Biochemist: The target is the endonuclease domain of the replication-associated protein (Rep) of beak and feather disease virus: GSGCRRWCFTLNNPTDGEIEFVRSLGPDEFYYAIVGREKGEQGTPHLQGYFHFKNKKRLSALKKLLPRAHFERAKGSDADNEKYCSKEGDVILTLGIV

The starting design is a 68-residue minibinder: MANPEDEDGYSRATPEEWRLYWAMRREMGIPPPPGEDPEAPPEDEDPELARAQLAQLMRELAEFRRRA

Predicted structure:
Amino acid sequence: GSGCRRWCFTLNNPTDGEIEFVRSLGPDEFYYAIVGREKGEQGTPHLQGYFHFKNKKRLSALKKLLPRAHFERAKGSDADNEKYCSKEGDVILTLGIV
Amino acid sequence: MANPEDEDGYSRATPEEWRLYWAMRREMGIPPPPGEDPEAPPEDEDPELARAQLAQLMRELAEFRRRA
Repeated sequence: GSGCRRWCFTLNNPTDGEIEFVRSLGPDEFYYAIVGREKGEQGTPHLQGYFHFKNKKRLSALKKLLPRAHFERAKGSDADNEKYCSKEGDVILTLGIV
Repeated sequence: MANPEDEDGYSRATPEEWRLYWAMRREMGIPPPPGEDPEAPPEDEDPELARAQLAQLMRELAEFRRRA
């Protein structure tokens, strides 16, 4: 098997529909997940997310879930990514615990 | 023991493509995730998907620049 359980993503200029889709995600596939909404004063508005799946996922499966998101295999721990994704305080999804 | 998590078949983004990806994110004001190293591309990344993400980010950067 190939793929990875832990992924970081960025979704630039998210639509209302994409935001509501993320808010609707349930816990069944995740050990942990966190997504924050970030505006950045001089940057592009974006979602900053971290998914820790129960099963390995390939990038193609992630692109089916969020086609406009940019995914990278995560390097930091769940705790590192909790801090990173919540840094602007506007958390729109938290599933599981660190 | 065999490692069931990954297959040994792999391909990766070039070092230049990887550095460009992170540079474009920086220009758009998106900080790198924890532990990312712009000088260390992943060894087992699908190059077709990596290039598609790069191309998509390039289009998004072009839009960002037009709004600036």

How does it sit?

Structural biologist: Its first helix meets target T10, T44 and E72. A proline-rich loop runs past target C8 and Y84, and the second helix lies across target L59 and H70. All structures and outcomes here are computed, with no experiment to confirm them. Each candidate carries swaps in the binder and is compared with the parent, the best design so far.

Biochemist: Take P4Q, Q53W and E60T together. P4 has no stable contact, Q53 touches target H70 and the F71 backbone, and E60 hydrogen-bonds to target N12 and H70. True or false: this candidate binds less tightly than the parent.

Structural biologist: True, it is predicted to bind less tightly. The binder sits differently, with W53 against target E29, F53, K57, A61 and L65, and T60 against target F21 and L25. Losing the original hydrogen bonds may matter, but no one swap can be blamed.

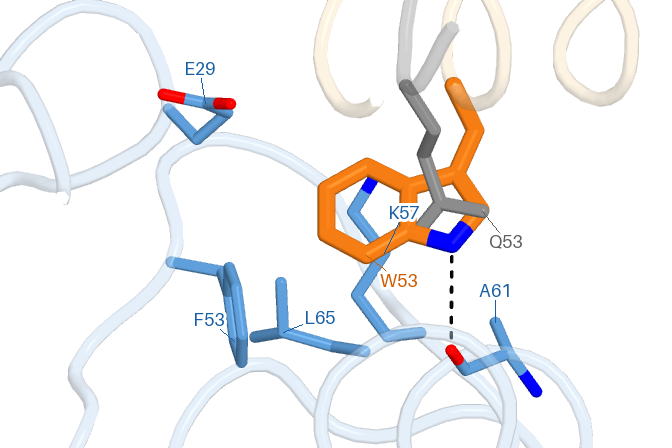
Q53W near target F53, K57 and A61, old binder overlaid on the new pose, with the old side chain gray, the new orange and target residues blue. Throughout, dashed lines are the polar contacts of just the one model drawn; the text counts only contacts that most of the models share.

Biochemist: P33 rests on target C8 and Y84, while Q53 and Q56 hydrogen-bond to the target backbone at F71 and R68. Does a candidate with P33H, Q53Y and Q56L bind more tightly?

Structural biologist: No, far less tightly, by prediction. The binder cannot be placed reliably, so there are no contacts to explain why.

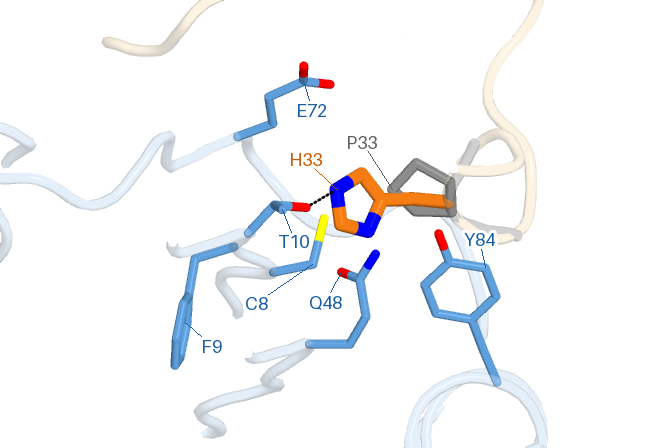
P33H beside target C8, T10 and Y84.

Biochemist: In the first helix, R25 hydrogen-bonds to target T10 and forms a salt bridge with target E72. Would R25Q hurt the binder's grip?

Structural biologist: Yes, it is expected to weaken binding. Glutamine keeps the hydrogen bond but loses the salt bridge, and probably offers too little in exchange.

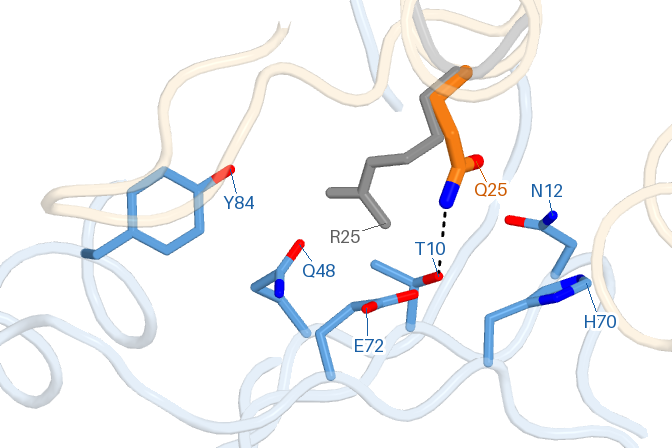
R25Q among target T10, H70 and E72.

Biochemist: L57, in the second helix, leans on target H70. Is L57T better, worse or equivalent?

Structural biologist: A worse binder, as modelled. Threonine hydrogen-bonds to that histidine, but leucine's larger nonpolar surface seems to suit the ring better.

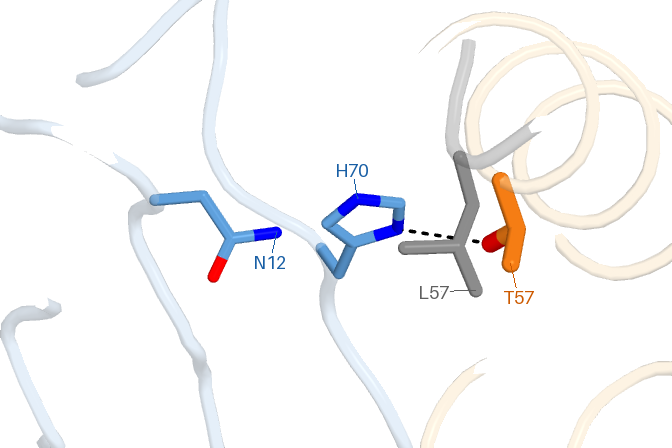
L57T beside target N12 and H70.

Biochemist: Loop residue E36 only grazes target E72, R73 and K75. Is binding up, down or flat after E36R?

Structural biologist: Predicted binding is down. R36 forms a salt bridge with target E72, but binder Y21 loses its hold on that glutamate, and binder R25 loses its bond to target T10. The new pairing may displace more useful ones.

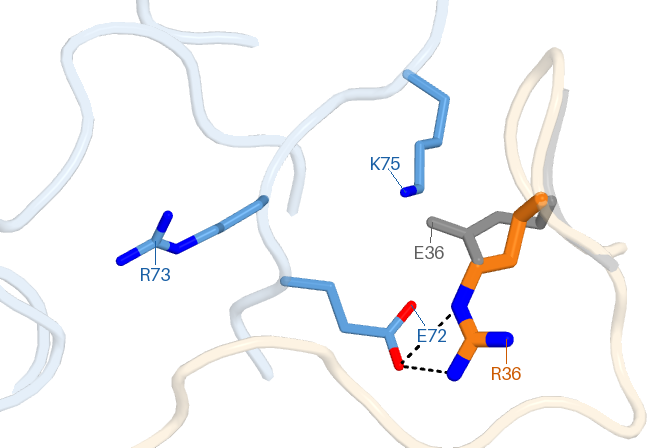
E36R near target E72, R73 and K75.

Biochemist: M28 shares a backbone hydrogen bond with target T44, D44 pairs with target R73, and F64 touches target G43. True or false: combining M28T, D44Y and F64Y loosens binding.

Structural biologist: True, the computed binding is weaker. Y64 reaches target N13 and T44, but T28 only brushes target Q42 and Y44 has no lasting partner. The binder shifts, taking its Y21 and W22 off target E72, which may account for the loss.

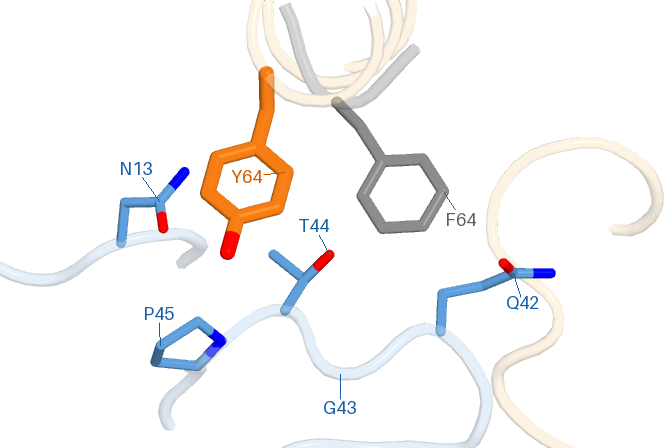
F64Y near target N13, G43 and T44.

Biochemist: Consider M24A, R25F and E48A. Helix residues M24 and E48 have no regular partners, while R25 engages target T10 and E72. Does this candidate bind more tightly?

Structural biologist: Yes, far more tightly in the prediction, and it becomes the parent. F25 lies against target T10 and H70, while neither alanine makes a stable contact. An aromatic ring covering that patch could more than repay the lost salt bridge, as glutamine could not, though the three swaps are not separated.

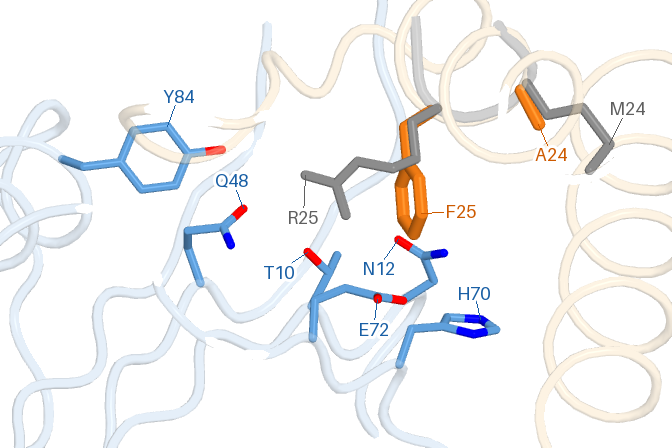
R25F and M24A with target T10, H70 and E72.

Biochemist: A50, in the second helix, has no consistent contact. Would A50M hurt the grip?

Structural biologist: No, it is predicted to improve it, and the swap is kept. Methionine reaches target L59, and binder E45 gains contact with target W7. The longer side chain probably buries hydrophobic surface that alanine leaves open.

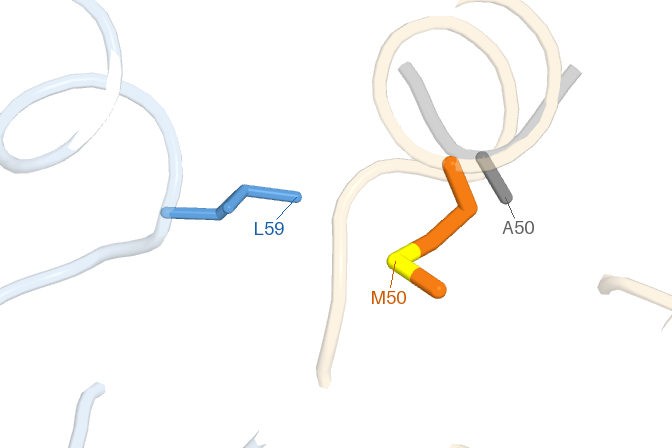
A50M beside target L59.

Biochemist: In the loop, P31 touches target K87 and hydrogen-bonds through its backbone to target Y84. How does P31D rate: better, worse or equivalent?

Structural biologist: Equivalent, as computed, so the parent stays. Aspartate drops the lysine contact but keeps the backbone bond, which apparently does not require proline.

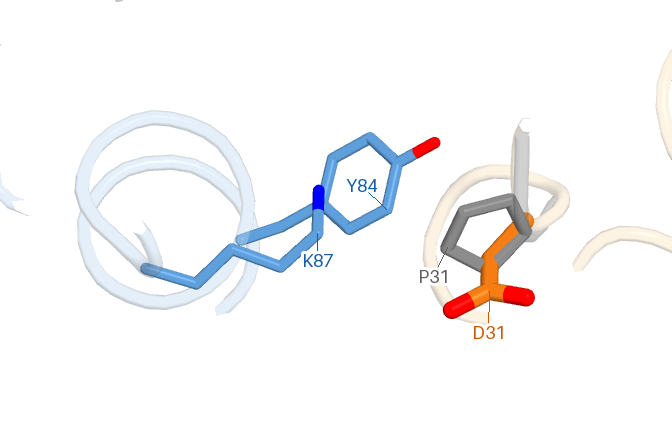
P31D beside target Y84 and K87.

Biochemist: E60 hydrogen-bonds to target N12 and H70. Up, down or flat after E60T alone?

Structural biologist: Sharply down, in predicted binding. Threonine scarcely reaches either residue, and binder Q53 loses target K63 as well. Glutamate's length and carboxylate appear necessary to bridge its two partners.

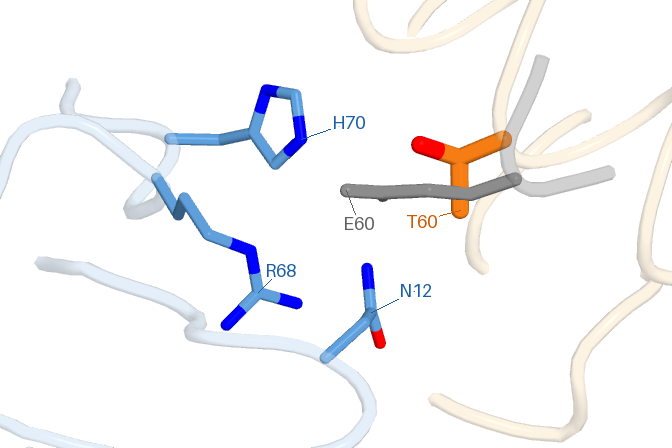
E60T near target N12, R68 and H70.

Biochemist: A13 lies in the loop before the first helix, without a settled contact. True or false: A13I binds less tightly.

Structural biologist: False; it is modelled to bind slightly more tightly and is carried forward. Isoleucine finds no partner either, so the contacts do not explain the gain.

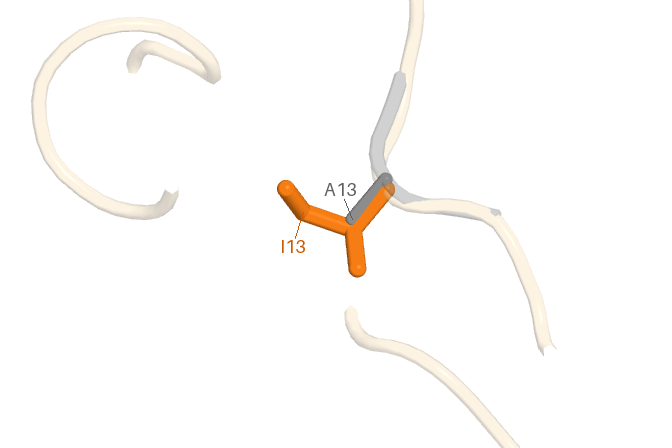
A13I, with no target residue close enough to draw.

Biochemist: Loop residue E45 touches target W7 and L59 and forms a salt bridge with target R73. Does E45L bind more tightly?

Structural biologist: No, about as tightly, by prediction, so E45 stays. Leucine nestles against target W7 and R73, perhaps trading charge pairing for a similar amount of packing.

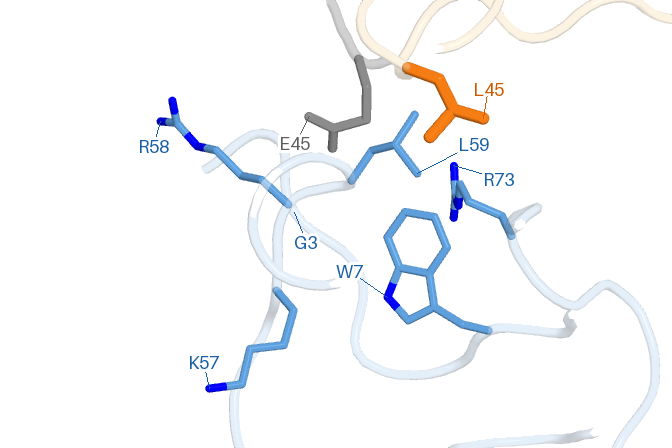
E45L among target W7, L59 and R73.

Biochemist: M50 rests on target L59. Would going back with M50A hurt?

Structural biologist: Yes, binding is expected to weaken. Alanine hardly reaches the leucine, which supports the idea that methionine's reach is what helps.

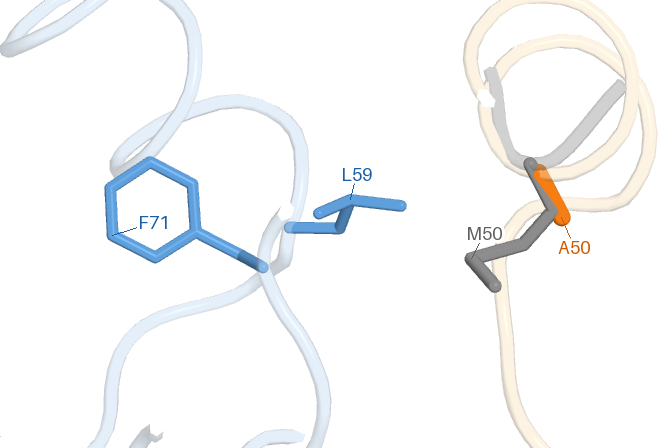
M50A near target L59 and F71.

Biochemist: Loop residue D44 lies against target R73 in a salt bridge. Is D44Q better, worse or equivalent?

Structural biologist: Equivalent in the prediction, and not adopted. Glutamine lets go of the target, but binder E43 takes up the salt bridge, which may compensate.

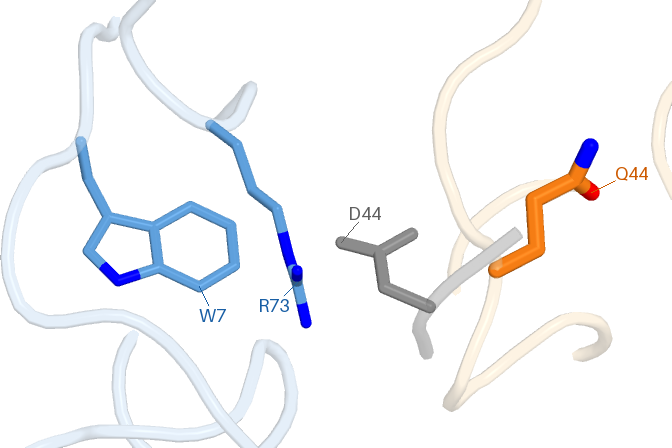
D44Q near target W7 and R73.

Biochemist: M28's backbone bonds to target T44, and P32 skims target Y84. P34 sits against target D80, N81 and Y84, with a backbone bond to target G76. Up, down or flat after M28Y, P32V and P34N?

Structural biologist: Computed binding is far down. Y28 makes only glancing contact, V32's backbone bonds to target Y84, and N34 moves to hydrogen-bond with target E72, R73 and K75. Binder Y21 loses target E72. The new bonds seem a poor substitute for the original fit, though each swap's share is unknown.

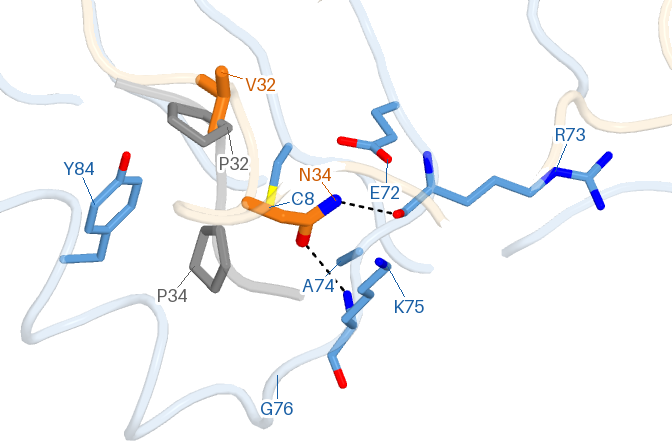
P34N and P32V near target E72, K75 and Y84, old binder overlaid on the new pose.

Biochemist: G35, in the same loop, just brushes target K75. True or false: G35E binds less tightly.

Structural biologist: True, as modelled. Glutamate contacts target K75 and G76 but comes close to target D80, so repulsion between like charges is a plausible cause.

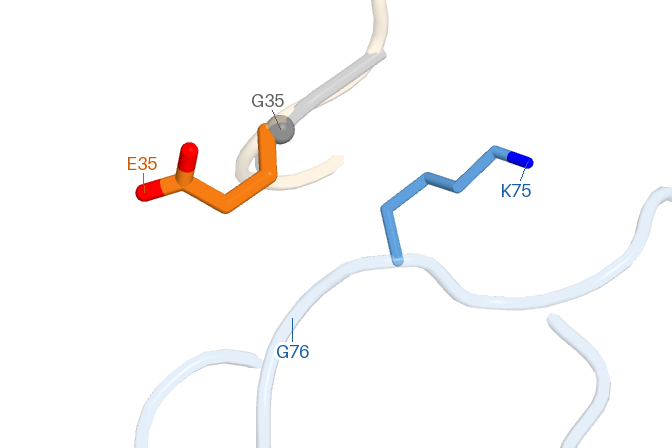
G35E beside target K75 and G76.

Biochemist: Back to E45, with its contacts to target W7, L59 and R73. Does E45P bind more tightly?

Structural biologist: No, predicted binding is about level, and the parent stands. Proline makes only faint contacts, and binder D44 and M50 lose theirs. A new salt bridge from binder D46 to target R58 may offset that.

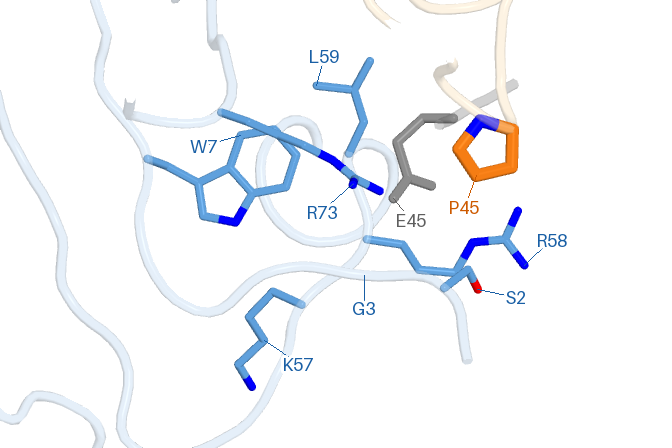
E45P near target S2, R58 and R73.

Biochemist: E5, near the binder's N terminus, has no stable partner. Would E5Q hurt the grip?

Structural biologist: No, binding is expected to hold steady, and the swap is left out. Glutamine also stays clear of the target, so this charge probably matters little.

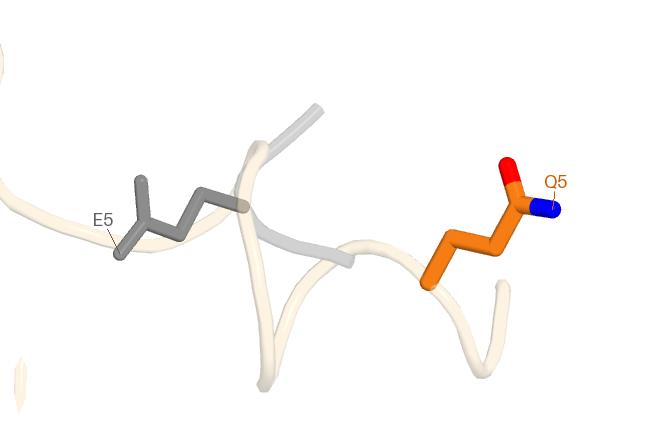
E5Q, old binder overlaid on the new pose, with no target residue close enough to draw.

Biochemist: And G35A, at the glycine that skims target K75: better, worse or equivalent?

Structural biologist: Equivalent, by prediction, so glycine stays. Alanine settles against that lysine, while binder P34 loses its backbone bond to target G76. A small neutral side chain seems tolerable, suggesting that glutamate's trouble is its charge or size.

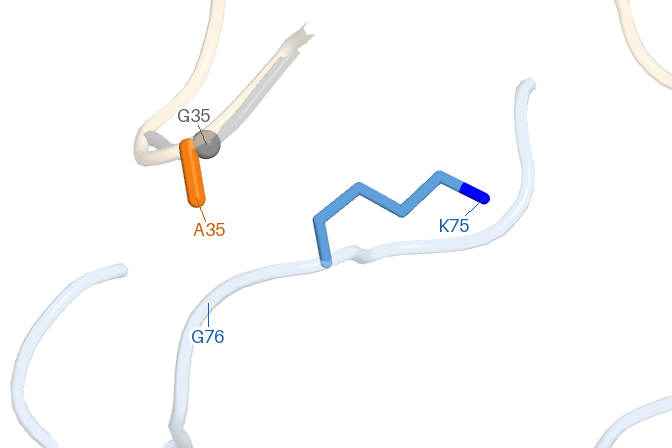
G35A beside target K75 and G76.

Biochemist: Which design comes out best overall?

Structural biologist: The one carrying A13I, M24A, R25F, E48A and A50M. It has a confidently modelled interface and is predicted to bind far better than the start: MANPEDEDGYSRITPEEWRLYWAAFREMGIPPPPGEDPEAPPEDEDPALMRAQLAQLMRELAEFRRRA

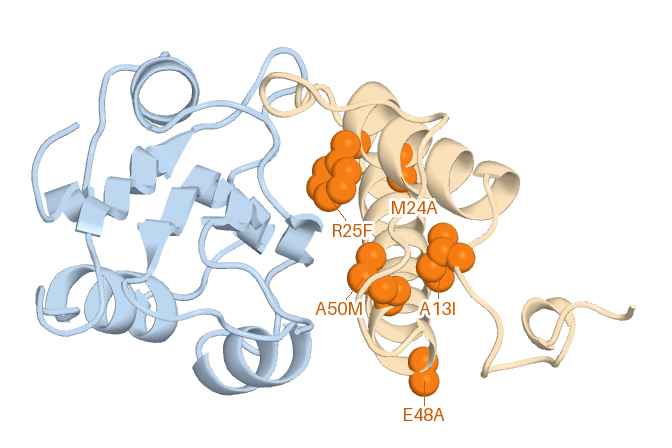
The final complex, target pale blue and binder pale orange, with side chains that differ from the start as orange spheres.

Biochemist: So what does this target want from a binder?

Structural biologist: The predictions favor surrounding target H70. That means glutamate at binder position 60, bridging to target N12, leucine at 57, and glutamines at 53 and 56 that bond to the target backbone, although those two are never changed alone. Phenylalanine at 25 joins them, and belongs to the set of swaps with the largest gain. Methionine at 50 covers target L59, binder W18, Y21 and W22 gather around target E72, and binder P33 and P34 fit against target Y84.

Binder positions 5, 31, 44 and 45 accept the single swaps tried. The predictions disfavor threonine at 57 or 60, glutamine at 25, alanine at 50, an acid at 35 near target D80, and an arginine at 36 that competes for target E72. A new hydrogen bond or salt bridge is worth judging by the contacts it displaces.